# A nanobody against ribosomal protein uL18

The target is large ribosomal subunit protein uL18 from Heliobacterium modesticaldum.

Target sequence: MIKKLDRDAARQKKHMRIRKRVKGTEERPRLCVFRSLNHIYAQVVNDVTGRTLVAASSLDGEFKAANVSGGNIEGAKKVGELIAKKALEKGIDKVVFDRGGYIYHGRIAALAEAAREAGLQF

Starting nanobody, numbered sequentially like the target: DVQLVESGGGLVNPGGSLRLSCAASGRISSRTVMGWFRQAPGKEREFVVAIFRKVILNDAVSLEGRFTISRDNAKNTVYLQINSLRPEDTAVYYCASREMGSSLESVKTPEYYYWGQGTLVTVSS

The predicted pose of the binder on its target:
Amino acid sequence: MIKKLDRDAARQKKHMRIRKRVKGTEERPRLCVFRSLNHIYAQVVNDVTGRTLVAASSLDGEFKAANVSGGNIEGAKKVGELIAKKALEKGIDKVVFDRGGYIYHGRIAALAEAAREAGLQF
Amino acid sequence: DVQLVESGGGLVNPGGSLRLSCAASGRISSRTVMGWFRQAPGKEREFVVAIFRKVILNDAVSLEGRFTISRDNAKNTVYLQINSLRPEDTAVYYCASREMGSSLESVKTPEYYYWGQGTLVTVSS
């Protein structure tokens, strides 16, 4: 049996290195992203308390009403809009971005750019 | 300091509409949230809707889409369009402002820094 390269393990290793430098506080919590083949996820975390303040994903009911795929750029933009609105409703307008060990392009970049357009500062 | 002046209240029939205005002056920044609250007789002040830059912050479930906020940046004025008015919408409507990123609670709580004097909306029966 030929084993495939485990890209998720490589991503997780890279993410652990990023976490040494990216820390969310009460004043500037961490916007962290996650993606799979068909879905994309975002959360805003206070790393001091260990609590997730808000979360949004392509699995949410609010997302499904938008009738877009979680596996493409348009879906990533929608999740970026959703996470930004939830954060703003909690009085959070400034975050530190954590690209989750992913390269900043494609769906990851689209999510981040949509969150900025929707009013988050990072 | 921020000064807020509401206008546009009045007596209307059920099913009618009103457009409330909130003229803002003073230290308005890019982090300022402008909100509308209302207080009916004998009740606590309740959140209606807020705007932050171009983003509308509301509780869509509680308002059934009858309330619409907009702003005119050139006039530093925020508007509340109230449609399909019902007697239970009778209240004093307040404009308020706060800043994002403070240690304040949700934008839906009445923990805003500055308040107008309010404008009365009465929906007759």
């Amino acid at each position: 049996m030929i084993k495939k390269l485990d890209r998720d393990a490589a991503r997780q290793k890279k993410h652990m290195r990023i976490r040494k430098r990216v820390k969310g506080t009460e004043e500037r919590p961490r916007l962290c992203v996650f993606r799979s083949l068909n879905h994309i996820y975002a959360q805003v975390v206070n790393d001091v308390t260990g609590r997730t303040l808000v979360a949004a994903s392509s699995l949410d009911g609010e997302f499904k009403a938008a009738n877009v795929s979680g596996g493409n750029i348009e879906g990533a933009k929608k999740v970026g809009e959703l996470i930004a609105k939830k954060a703003l409703e909690k009085g959070i307008d400034k975050v530190v971005f954590d690209r989750g060990g992913y390269i900043y392009h494609g769906r990851i970049a689209a999510l981040a750019e949509a969150a900025r357009e929707a009013g988050l500062q990072f | 300091d921020v000064q807020l002046v509401e206008s546009g209240g009045g007596l209307v029939n059920p099913g009618g509409s009103l457009r409330l205005s909130c003229a803002a002056s003073g230290r308005i920044s890019s982090r300022t949230v402008m909100g509308w609250f209302r207080q009916a007789p004998g009740k606590e002040r309740e959140f209606v809707v807020a705007i932050f830059r171009k983003v509308i912050l509301n509780d869509a479930v509680s308002l059934e889409g009858r309330f619409t906020i907009s702003r005119d940046n050139a006039k530093n004025t925020v508007y509340l369009q109230i449609n399909s008015l019902r007697p239970e919408d009778t209240a004093v409507y307040y404009c308020a402002s706060r800043e994002m990123g403070s240690s304040l609670e949700s934008v839906k709580t009445p923990e805003y820094y500055y308040w107008g004097q309010g404008t009365l909306v009465t929906v007759s029966s």

Every structure and binding outcome here is a computed prediction, with no measurement behind it.

## CDR2 and the loops beside it

The first design makes F52L and V55I in the binder's CDR2 and is predicted to bind much more weakly than the starting nanobody. F52 rests against the target's L88 and D93, and V55 against L88 and A118. The variant cannot be placed reliably, so a poorer fit around L88 is only an inference.

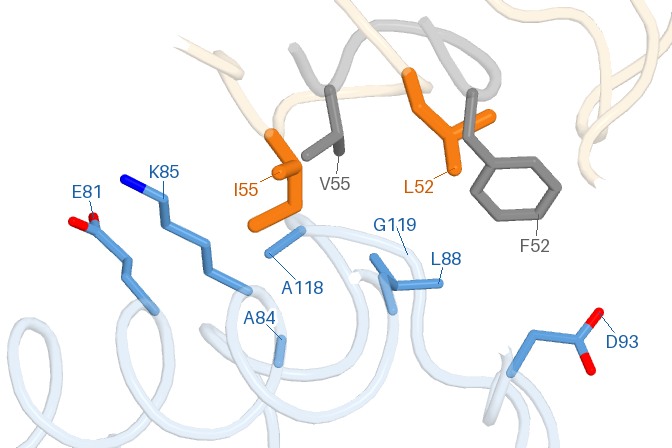
F52L and V55I near target L88, D93 and A118, with old side chains gray, new ones orange and target residues blue. Throughout, dashed lines are the polar contacts of just the one model drawn; the discussion ignores those that don't recur across predictions.

For G101P with V107T, both in CDR3, the predicted effect is strongly negative. In the incumbent, still the starting sequence, G101 and V107 form backbone hydrogen bonds with target G91 and E89, respectively. Proline lacks an amide hydrogen and restricts the backbone, which could disturb that pairing, but no trustworthy complex emerges.

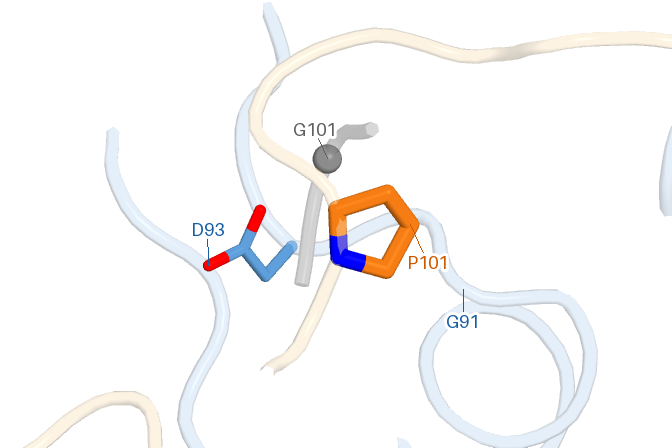
G101P with target G91 and D93.

F52Q and I56R together are predicted to bind far more weakly. Glutamine replaces the ring covering target L88 with a polar group, while arginine puts a positive charge where I56 grazes target K85. Either could be costly, and the binding mode is too uncertain to say.

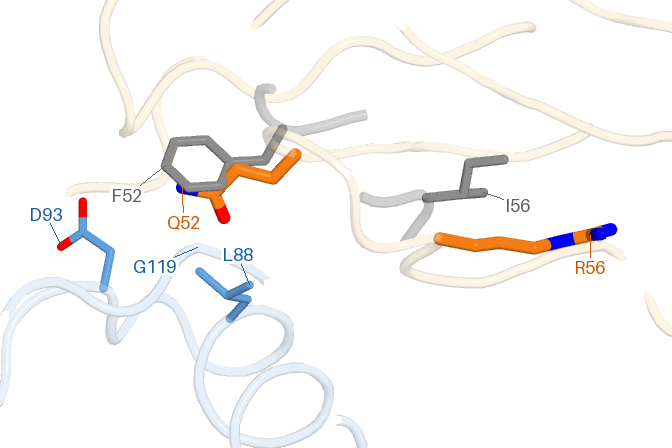
F52Q and I56R with target L88, D93 and G119.

Pairing R31L in CDR1 with S106N in CDR3 has a large negative predicted effect. R31 forms a salt bridge with target D93 while lying against the like-charged K94, and S106 hydrogen-bonds to the backbone of target E89. Leucine cannot keep the salt bridge, though the variant has no dependable placement to inspect.

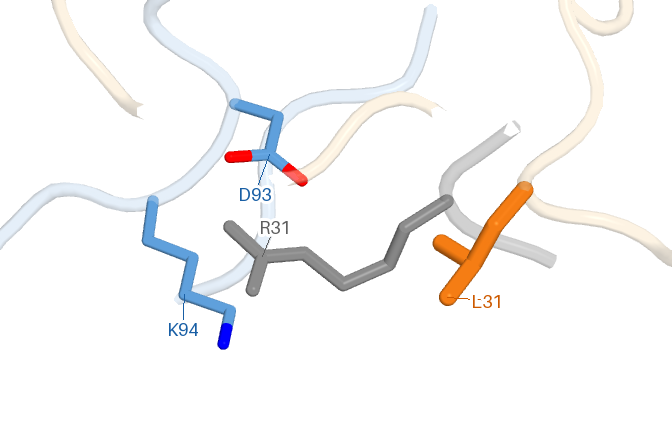
R31L with target D93 and K94.

A design carrying R53S and V107Y is predicted to bind much more weakly. R53 in CDR2 reaches the backbone of target G119, probably too far for serine, and tyrosine adds considerable bulk where V107 meets target E89. The modelled complex is unreliable and settles neither point.

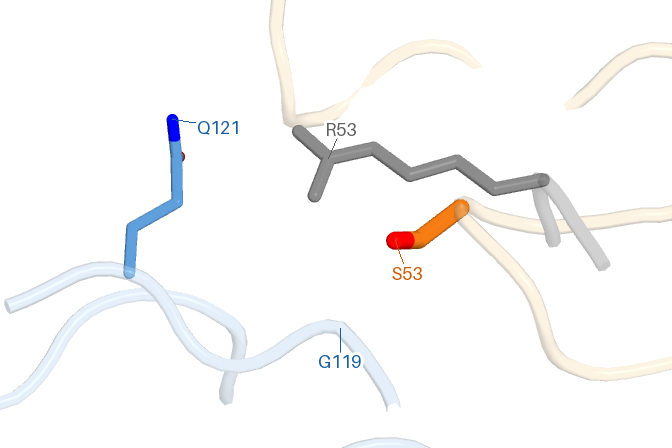
R53S with target G119 and Q121.

## Around target E89, G91 and D93

With I56V and K108F, the nanobody is predicted to bind more tightly. V56 gives up isoleucine's marginal contact with target K85. In CDR3, K108 had no lasting partner, whereas F108 lies against target E89, plausibly covering the aliphatic part of its side chain. Binder R31 also gains a salt bridge with target E27. The ring is an attractive explanation, but it is not tested alone. Both substitutions enter the incumbent.

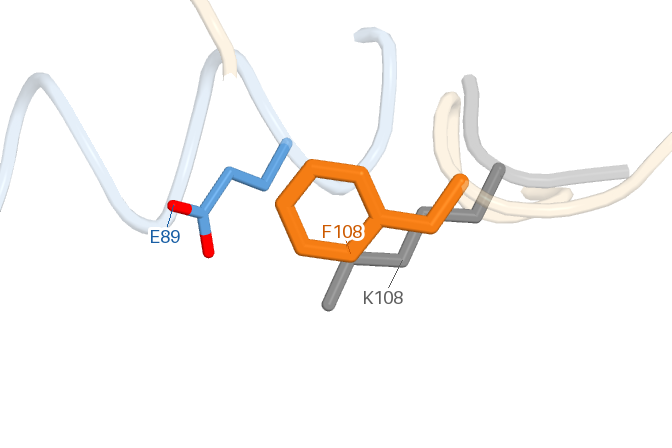
K108F with target E89.

The predicted effect of E105Q with V107T is strongly negative. E105 in CDR3 only skims target E89 and K90, while V107 both touches E89 and pairs with its backbone. Threonine keeps valine's shape but adds polarity, perhaps unwelcome here. As with the earlier V107T design, no convincing complex results.

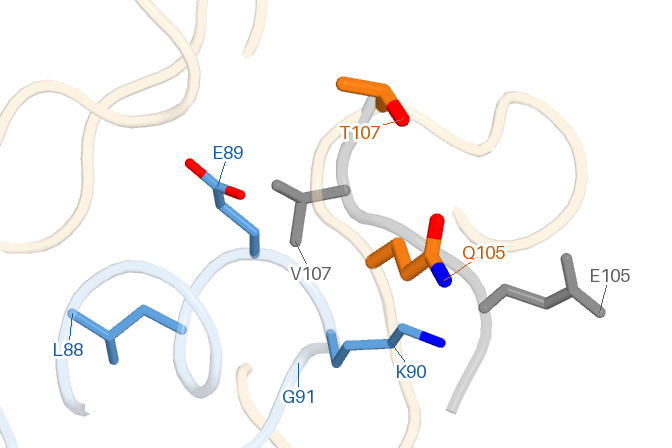
V107T and E105Q, laid onto the incumbent's pose, with target L88, E89, K90 and G91.

G101S with S106T is predicted to bind more weakly. S101 keeps the backbone bond to target G91, and T106 hydrogen-bonds to the backbone of E89, which serine only brushed in the incumbent. Binder R53 regains its bond to target G119 and V55 settles against L88 and A118, while R31 loses E27. These mostly added contacts do not explain the decline.

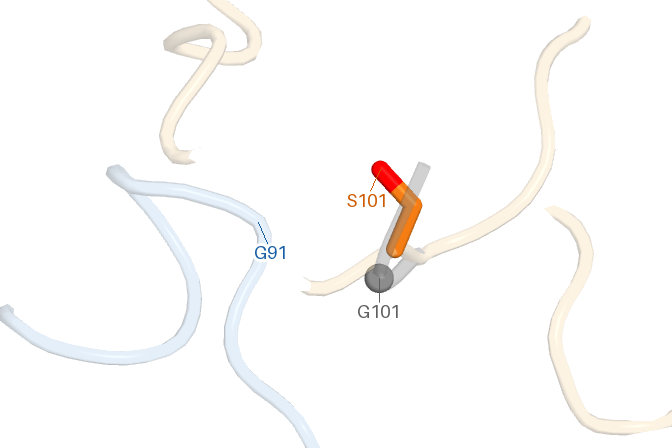
G101S with target G91.

Combining R31N and V55R gives a design predicted to bind far more weakly. Asparagine cannot reproduce R31's salt bridges with target E27 and D93. Arginine may also be too long and too charged for valine's place beside target L88, A118 and G119, although the variant's position on the target is unresolved.

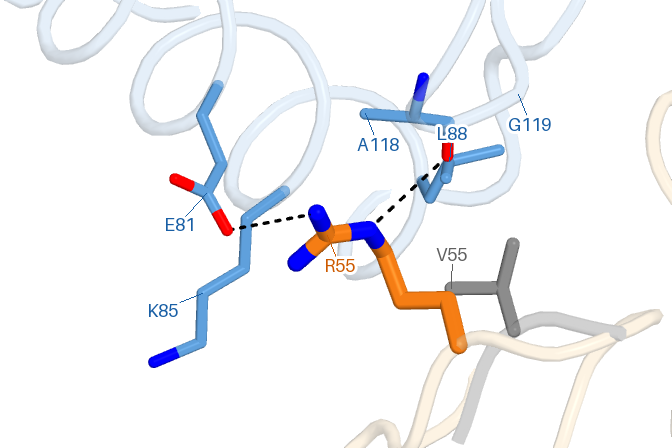
V55R with target K85, L88, A118 and G119.

For N58K and M100T, the predicted effect is large and negative. N58 in CDR2 makes only glancing contact with target E89, but M100 in CDR3 stretches across L88, G91 and D93. A short, branched threonine is unlikely to span that surface, though there is no reliable complex to check.

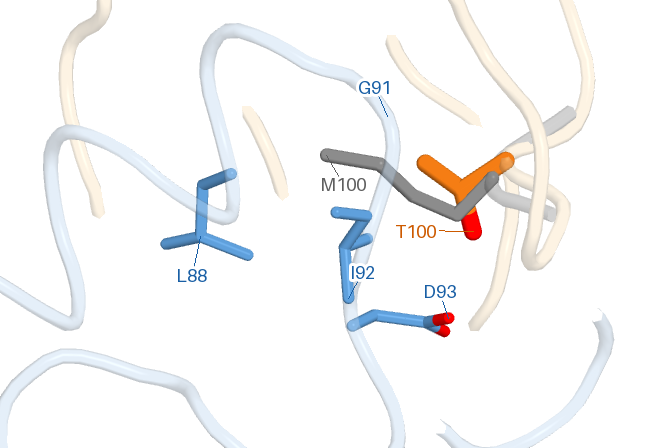
M100T, laid onto the incumbent's pose, with target L88, G91, I92 and D93.

M100L with S106Y is predicted to bind much more weakly. Leucine retains target G91 and D93 but no longer reaches L88, suggesting that methionine's length matters. Y106 leans on target E89 and K90, binder V55 closes on L88 and A118, and R31 loses its bridge to E27. Tyrosine's bulk could equally be responsible for the decline.

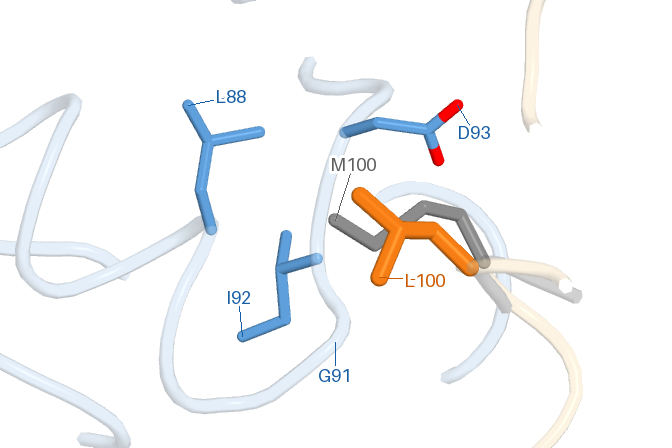
M100L with target L88, G91, I92 and D93.

## The target's helical face, K85 to A118

The design with V55T and E105G is predicted to bind more tightly. V55 sat loosely by target L88, A118 and G119. T55 rests against L88 and hydrogen-bonds to the backbone of A118, so its mixed character seems to suit a nonpolar patch with a polar edge. G105 remains peripheral, near target K90 and G91.

Nearby, binder F52 extends onto target G119 and K54 gains a salt bridge with E117. R31 loses its bridge to target E27, which therefore appears dispensable. The credit cannot be divided between the substitutions, and both are carried into the new incumbent.

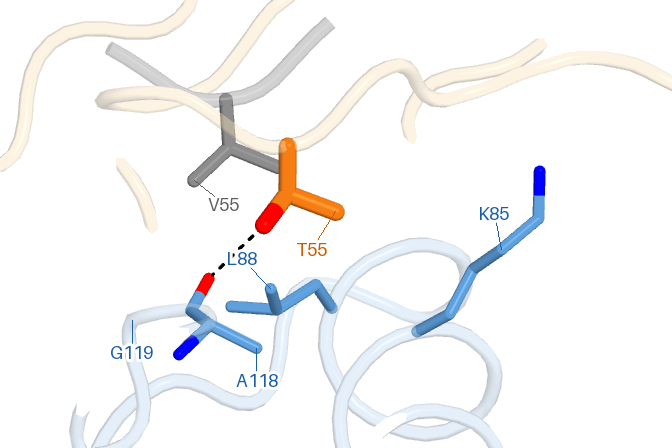
V55T with target K85, L88, A118 and G119.

V56S and S106L have a strongly negative predicted effect. The backbone of S56 gains a hydrogen bond to target K85, L106 only grazes L88 and E89, and binder R53 bonds to G119. However, the incumbent's hydrogen bonds from N58 to target K85, G101 to G91 and S102 to E26 all disappear. Losses this scattered suggest that the loops sit differently.

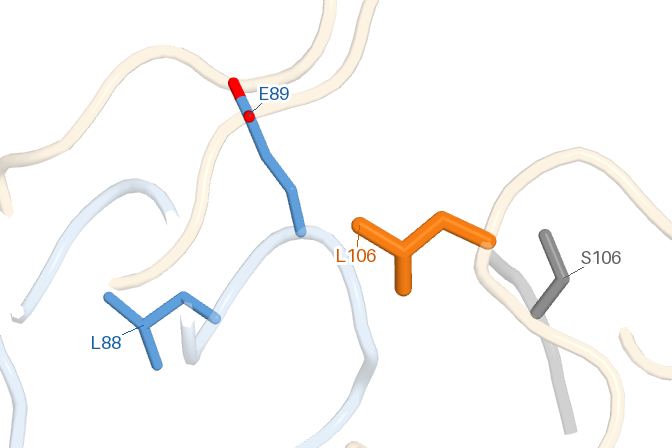
S106L with target L88 and E89, the old binder laid onto the new pose.

With K54R and L57W in CDR2, the binder is predicted to bind far more weakly. R54 preserves the salt bridge with target E117, and W57 adds K85 to leucine's contacts with L88 and E89. Yet neighboring N58 loses its hydrogen bonds to target K85 and E89, and S102 loses E26. The large indole may be crowding the loop out of position.

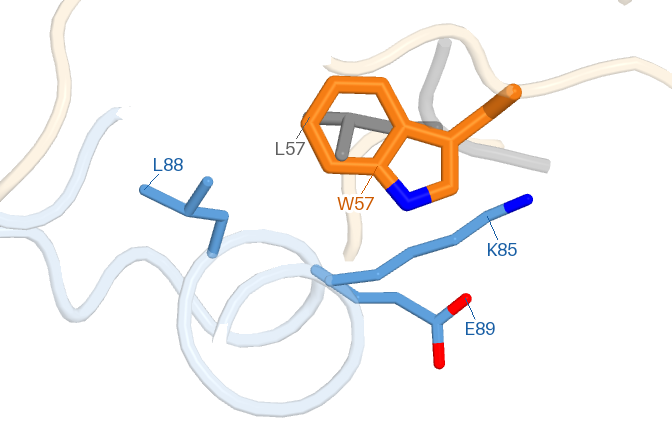
L57W with target K85, L88 and E89.

## The rim near target E27 and the core around L88

The predicted effect of R98L with G105A, both in CDR3, is large and negative. L98 loses arginine's faint contact with target G91, and A105 skims K90 and G91 just as glycine did. The clearer change is at binder S102, which lets go of target E26 and E27. Either substitution may act indirectly, by altering the loop's shape.

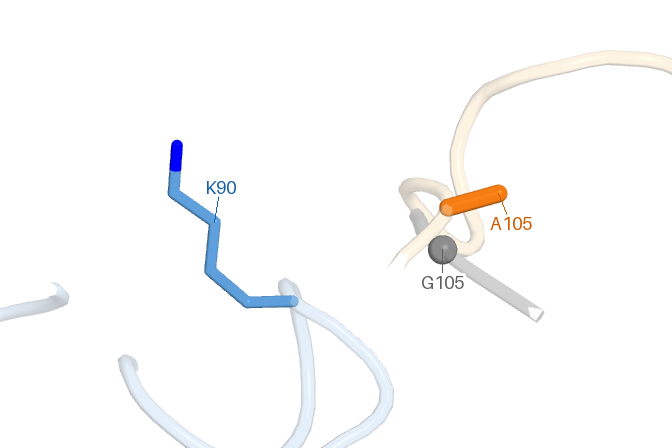
G105A with target K90.

R31T with T55S is predicted to bind much more weakly. T31 makes no persistent target contact, so the D93 salt bridge is gone. S55 keeps the hydrogen bond to target A118 but, lacking threonine's methyl, loses L88. Binder N58 also loses its backbone bond to target E89. Both substitutions remove plausible anchors.

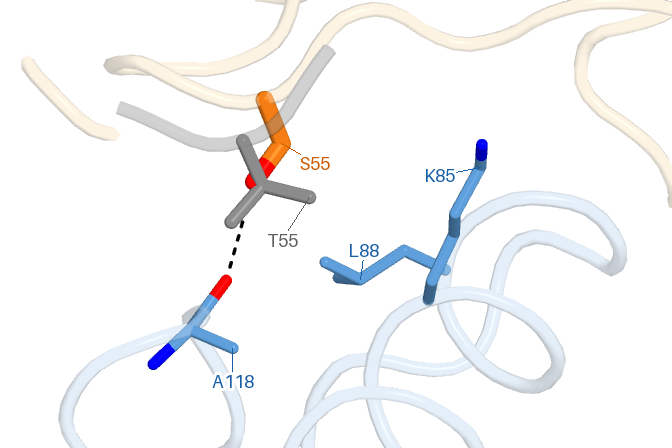
T55S with target K85, L88 and A118.

For G101V with V107F, the predicted effect is strongly negative. Both enlarge residues whose backbones pair with the target, at G91 and E89 respectively. Crowding at this close approach is a reasonable guess, but the variant cannot be positioned with confidence.

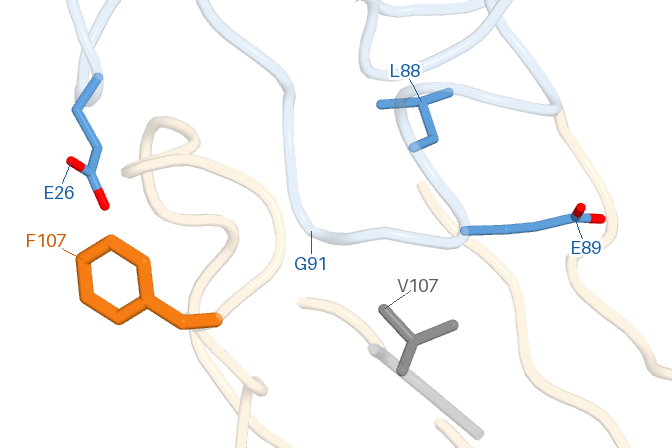
V107F, laid onto the incumbent's pose, with target E26, L88, E89 and G91.

## The interface as a whole

The best design overall carries V55T, I56V, E105G and K108F. It is predicted to bind much more tightly than the starting nanobody, and its interface is modelled with confidence.

Final sequence: DVQLVESGGGLVNPGGSLRLSCAASGRISSRTVMGWFRQAPGKEREFVVAIFRKTVLNDAVSLEGRFTISRDNAKNTVYLQINSLRPEDTAVYYCASREMGSSLGSVFTPEYYYWGQGTLVTVSS

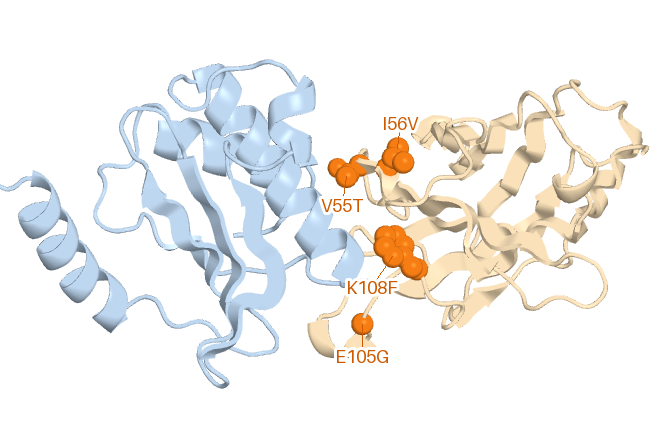
The final complex, with the target pale blue, the binder pale orange and side chains that differ from the start as orange spheres.

The predictions favor a binder that surrounds target L88 with well-fitted nonpolar groups: the ring of F52, the leucine at 57 and the long, flexible M100. At binder position 55 they favor threonine, which both touches L88 and bonds to the backbone of A118. Around this core they favor arginine at 31 for target D93, a positive residue at 54 for E117, and N58 bonding to K85 and E89.

In CDR3, the favored arrangement brings the backbones of G101 and V107 against target G91 and E89, with S102 reaching E26 and E27. It also has glycine at 105, a small serine at 106 and an aromatic ring at 108 over E89.

The predictions disfavor removing the charge at binder position 31, shortening 52 or 100, and adding bulk at 55, 57, 101, 106 or 107. Because substitutions always came in pairs, these preferences remain inferences. Extra contacts appear to be of little value when they come at the cost of the hydrogen bonds that seat CDR2 and CDR3.